Researcher: The target is an NYN domain-containing protein from Corynebacterium, possibly just one domain of it.

Target sequence: MTTRKIALIDIENFNGGPIATPGQAQWCRTMLEQWIKPAADEHIVVAADVTSVTNIDLVWPGIRILAGYGENGADLRLLKVMEENLPERFTGMTLVSKDRIFAEKVSDLAGQGLPTHVYSWPQALAKRLRFAATEVTTSMNYNFSPDYRKAA

Starting minibinder: MIRKEDLDEKDRRIIEELEKLEREIESTDRYAFKYGDPDAWDRVAKLTQEYKKLAIYFQRRLIKKLEARQ

Structure prediction before any mutation:
């Protein structure tokens, strides 16, 4: 029996913009690991626009990276992963994103019996996504915001 | 931002290979986890590195295109 989970991370959504430096990528990794607390065997998938890939790869070994291009490119890569029989392969799915584009797939996976846990900043989390997920977490620390990290 | 009309034929072939690698990684990961096969785990790791190398090459091509526009 498998107890393996999968995490789908829309890292630019979390960051509030492109991953322009290795320092930004490292901050995202540190905060996301504290926030979602992935298991040691968790299948971690990070999607970003192709222009952000190098910075993520530099600081975050041992994960899958998906490169998107064009409008919603990273989101489309994650949506495709959601189509790959997740309920048969995993016991839970974490999604880090605020974007309504995921709501239909998240609802469908939850309806198939896959627990879905969405992590997002509270200010812009789409209502459709909030209601689609089995569980939602919107706060890590109340002063934890992308707008306050740029000094690093 | 890169638009679809900015992509040339070589870019489109790279995208096709990235998508092919995505499918291979997913199917190999599924097999490796289901059967606990150490050779399949090694193949997943190799495919993941191939994907990353190709994605970085694609990144370089696209950055050059963005710089040429500005």

Where is the site?

Modeller: The binder's two helices lie over target strand R64 to A67, flanked by the target's helical V50 to D57, its loop residue Y69, and its arginines R4, R77 and R89. All structures and outcomes here are model predictions, plausible but untested by experiment.

Researcher: In the binder's first helix, E22 rests against target L66 and R77 and forms a salt bridge with the arginine. What does E22D do?

Modeller: It brings a large predicted loss, with no reliable placement of the binder. Aspartate keeps the charge but is one methylene shorter, which may cost the packing against target L66.

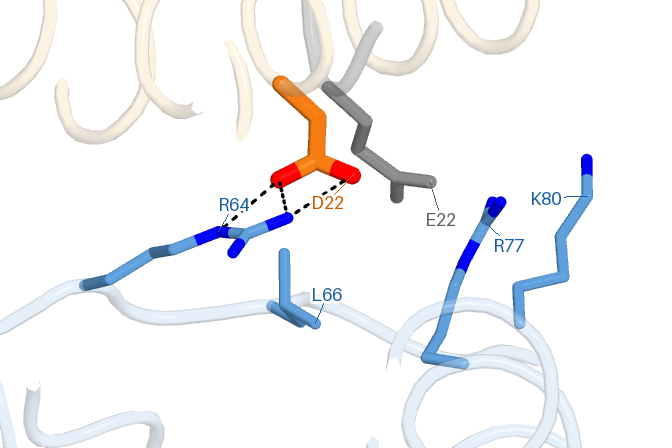
E22D near target R64, L66, R77 and K80, with the old side chain gray, the new one orange and target residues blue. Dashes in these pictures mark polar contacts in a single prediction; some don't hold up in repeat predictions, and the text doesn't count them.

Researcher: Binder I56, in the second helix, only grazes target V53, T54 and D57. How does I56L fare?

Modeller: It scores far below the reference, and the docking becomes uncertain. Such light contacts don't explain so large an effect.

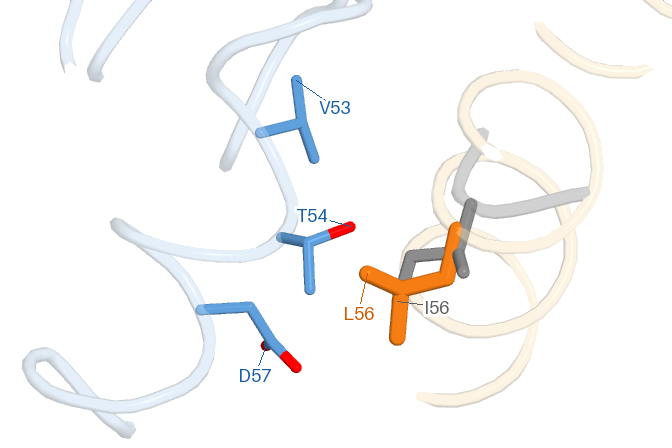
I56L beside target V53, T54 and D57.

Researcher: And F33V? That binder phenylalanine, in the first helix, leans on target R4.

Modeller: This is a large predicted gain, and the mutant becomes the reference. Valine just brushes target T2 and R4, while binder T48 gains contact with target R64. Removing the ring perhaps lets the helices settle closer.

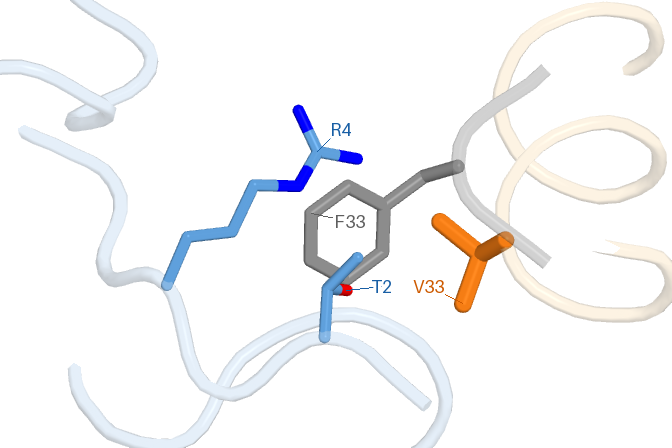
F33V with target T2 and R4.

Researcher: Binder E19, in the first helix, makes a salt bridge with target R77. What about E19Y?

Modeller: It comes out ahead in the prediction and is kept. Tyrosine lies against target R77 and hydrogen-bonds to it, so the ring probably adds contact surface while preserving a polar link.

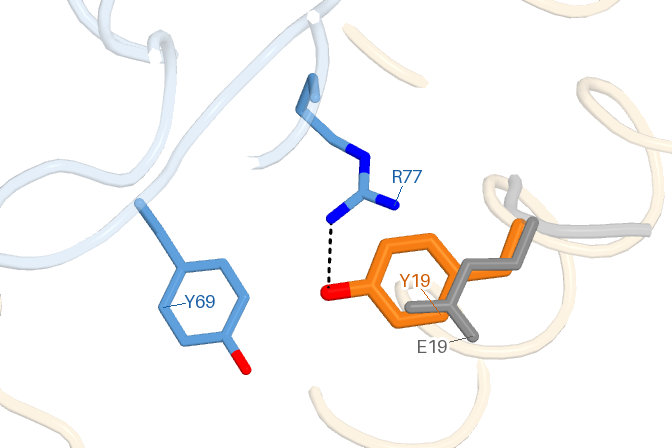
E19Y with target Y69 and R77.

Researcher: Further along that helix, binder D29 forms salt bridges with target R4 and R89. What happens with D29E?

Modeller: It is predicted to destabilize the complex severely, leaving no dependable binding mode. The extra methylene may carry the carboxylate past the spot where it can meet both arginines.

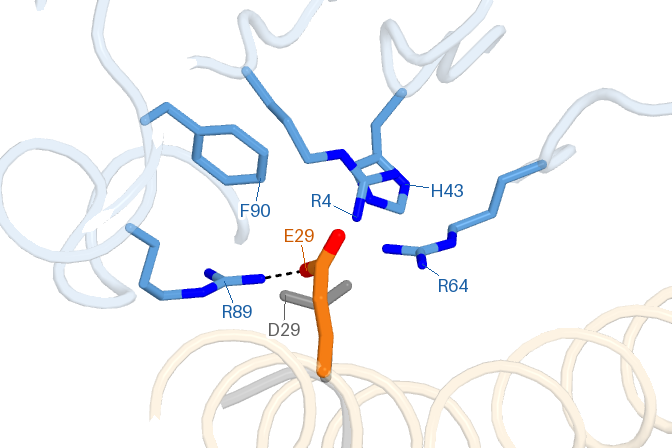
D29E among target R4, H43, R64, R89 and F90.

Researcher: In the second helix, binder K52 pairs with target D57, hydrogen-bonds to the target's I63 backbone and touches its I65. How about K52R?

Modeller: The mutant falls far behind in the prediction and cannot be placed with confidence. Lysine's compact tip probably fits between the acid and the backbone in a way that arginine's broad guanidinium cannot.

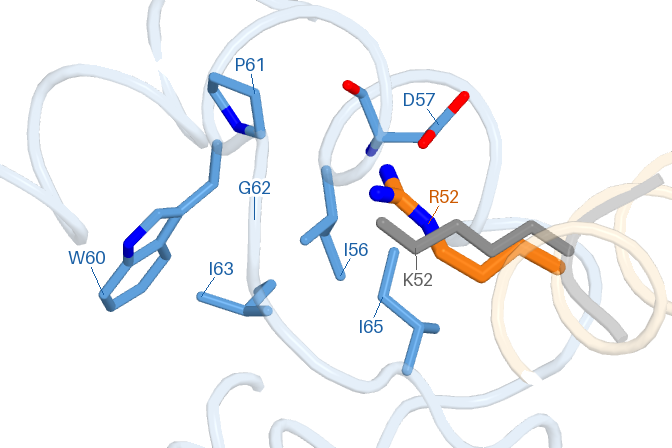
K52R overlaid on the reference pose, near target D57, I63 and I65.

Researcher: What does E22D do now, alongside V33 and Y19? The glutamate still contacts target L66 and R77.

Modeller: The predicted loss is again large, and the placement again unreliable. Those replacements apparently don't compensate for the shorter acid.

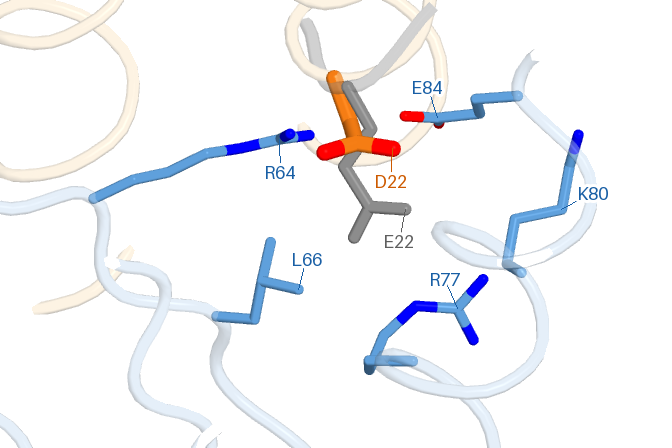
E22D overlaid on the reference pose, near target R64, L66, R77 and E84.

Researcher: Next come I2M, T48I and Q59S together. Binder I2, in the N-terminal loop, skims target G70. In the second helix, T48 touches target R64, and Q59 lies against target V50 and T51, hydrogen-bonding to T51 and T54.

Modeller: The modelled interface improves, and all three carry forward. M2 reaches target Y69, I48 stays on target R64, and S59 touches target V50 and hydrogen-bonds to its backbone. Binder R3, L62 and I63 gain contacts, though I15 leaves target Y69. The small serine may allow a closer approach, but no replacement can be credited alone.

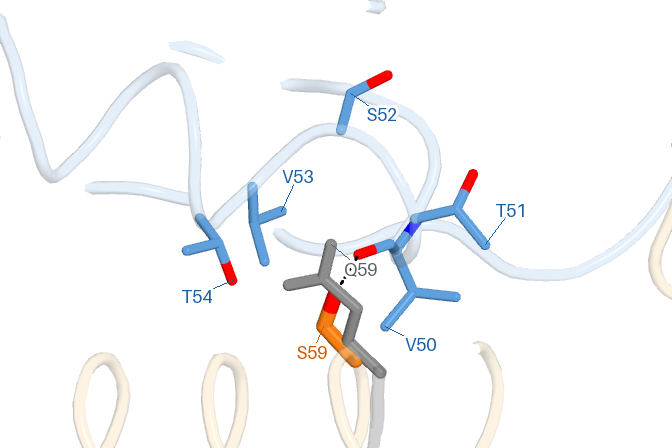
Q59S beside target V50, T51 and T54.

Researcher: What of Y51F, I56L and R60M, all in the second helix? Binder Y51 covers target I65 and L66 and hydrogen-bonds to the A67 backbone. Binder I56 now meets target D57, and R60 hardly reaches target T54.

Modeller: They score far below the reference. F51 retains only target L66, L56 touches target V53 and D57, and M60 has no lasting partner. Losing the tyrosine hydroxyl may matter, but I56L was already damaging alone.

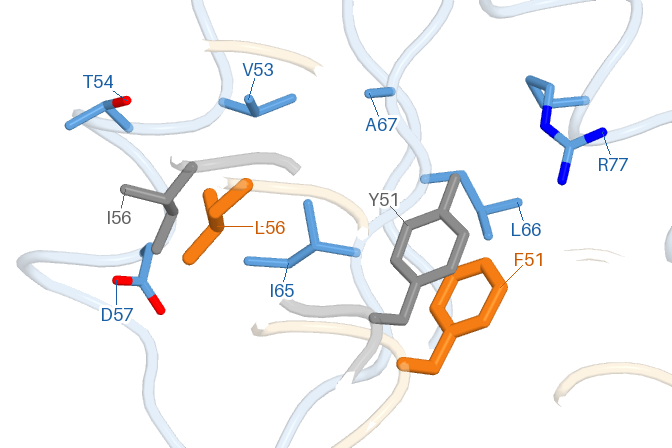
Y51F and I56L with target V53, D57, I65, L66 and A67.

Researcher: Binder E22 still rests on target L66 and pairs with R77. What about E22F?

Modeller: The modelled interface deteriorates sharply, with no trustworthy arrangement. Phenylalanine cannot form the salt bridge, and its ring may crowd the site.

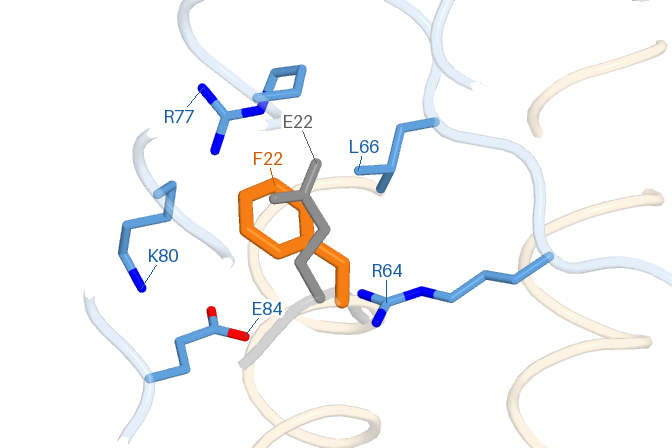
E22F overlaid on the reference pose, near target L66, R77 and K80.

Researcher: Suppose Y19D, E22D and Y51H are combined. Binder Y19 lies on target R77, E22 contacts target L66 and R77, and Y51 holds target I65 to A67.

Modeller: The prediction is essentially level, so the reference stays. D19 pairs with target R77, and D22 with target R64 and R77, though it sits near the like-charged E84. H51 makes only faint contact. Aspartate at 22 is thus tolerated in this company, perhaps because the new salt bridges offset lost packing.

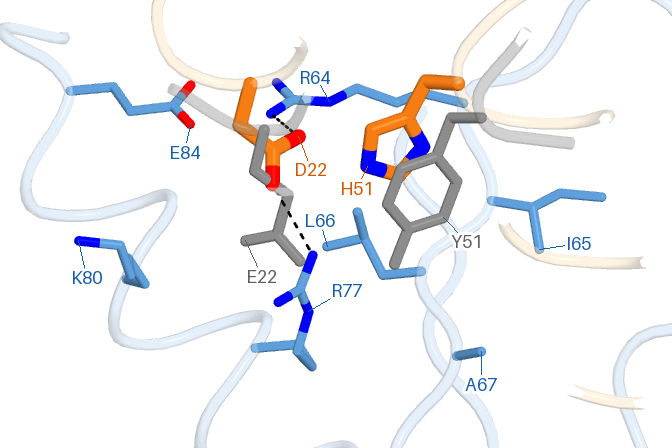
E22D and Y51H with target R64, I65, L66, R77 and E84.

Researcher: Binder A55, in the second helix, lightly touches target V50, V53 and A67. What does A55M give?

Modeller: A predicted loss. Methionine packs against target V53, I65 and A67, but binder E22 loses target L66 and binder I25 loses target R64. Despite some new contacts elsewhere, the added bulk probably shifts the first helix off the strand.

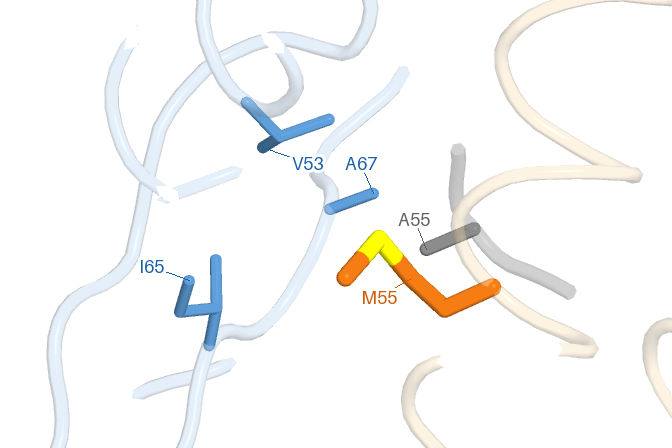
A55M facing target V53, I65 and A67.

Researcher: And R3K, L7K and I63M? In the binder's loop, the R3 backbone hydrogen-bonds to target Y69, which L7 also touches. Binder I63, in the second helix, meets target T51.

Modeller: The prediction hardly changes, and they are not kept. Neither lysine holds a contact, while M63 stays on target T51. Binder M2 also leaves target Y69, but I15 and F58 reach it, which may compensate.

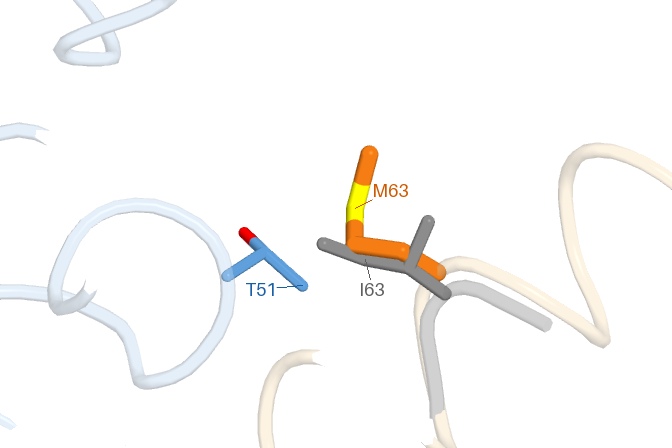
I63M beside target T51.

Researcher: What about W41F, L62A and L66K in the second helix? Binder L62 contacts target V50 and Y69, while binder W41 and L66 have no persistent target partner.

Modeller: Together they are predicted to stabilize the complex, making a new reference. F41 skims target R4, A62 skims target V50 and T51, and K66 remains free. Binder M2 gains packing against target V50 and backbone hydrogen bonds with target D49 and G70. Alanine may make room for it, though the effects aren't separated.

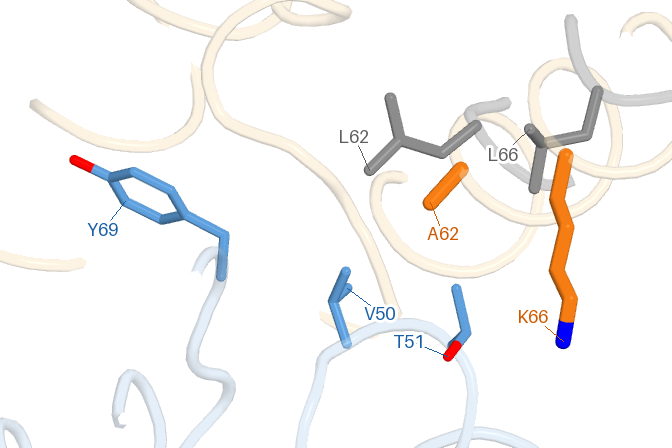
L62A and L66K with target V50, T51 and Y69.

Researcher: Then I48T, Y51N and S59E? Binder I48 touches target R64, Y51 holds target I65 to A67, and S59 hydrogen-bonds to target T54 and the V50 backbone.

Modeller: This mutant comes out behind in the prediction. T48 keeps target R64, and E59 makes broad contact with target V50, T51, V53 and T54. N51 scarcely reaches target I65 and L66 and loses the A67 hydrogen bond, a plausible but unisolated cause.

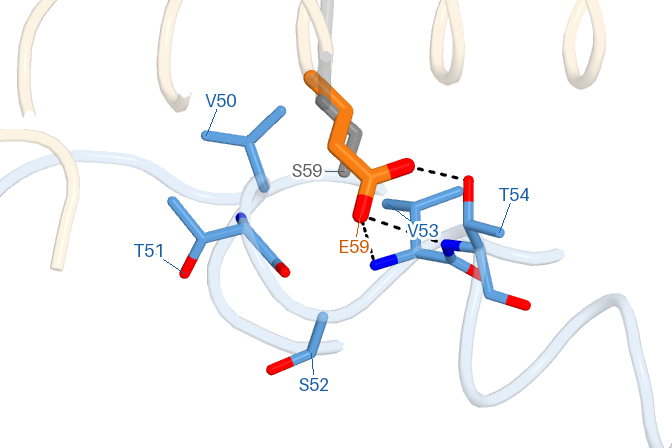
S59E beside target V50, T51, V53 and T54.

Researcher: How do M1R, M2Q and A55W fare? Binder M1 touches target D49 and G70. M2 lies against target V50 and Y69, its backbone bonded to D49 and G70, and A55 grazes target V50, V53 and A67.

Modeller: The predicted loss is large, and no convincing complex emerges. Tryptophan probably overfills the space, as methionine seemed to, although the polar loop replacements could also contribute.

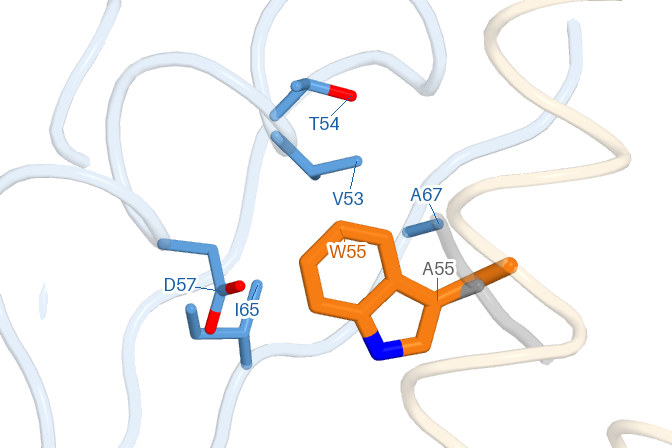
A55W facing target V53, I65 and A67.

Researcher: Which design is best overall, and what does this target want?

Modeller: The best carries I2M, E19Y, F33V, W41F, T48I, Q59S, L62A and L66K. It scores far above the start, with a confidently predicted interface.

Final sequence: MMRKEDLDEKDRRIIEELYKLEREIESTDRYAVKYGDPDAFDRVAKLIQEYKKLAIYFSRRAIKKKEARQ

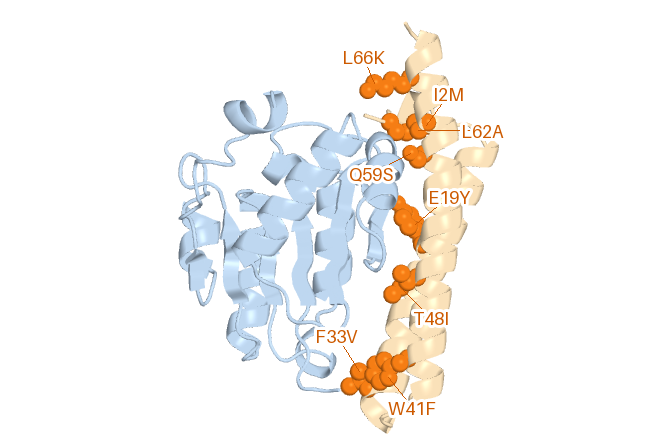
The final complex, target pale blue and binder pale orange, with side chains that differ from the start as orange spheres.

Modeller: The predictions favor charged side chains of the right length: binder E22 at target R77 and L66, binder D29 between target R4 and R89, and binder K52 at target D57 and the I63 backbone. They also favor tyrosine at binder 19 against target R77, valine over phenylalanine at 33, alanine at 55 and isoleucine at 56.

With less certainty, since these changed only in groups, they favor tyrosine at binder 51 along target I65 to A67, methionine at 2 against target V50 and Y69, and small residues at 59 and 62 near target V50.

They disfavor bulk at binder 55, phenylalanine at 22, and lone swaps that keep the charge but change the reach at 22, 29 or 52.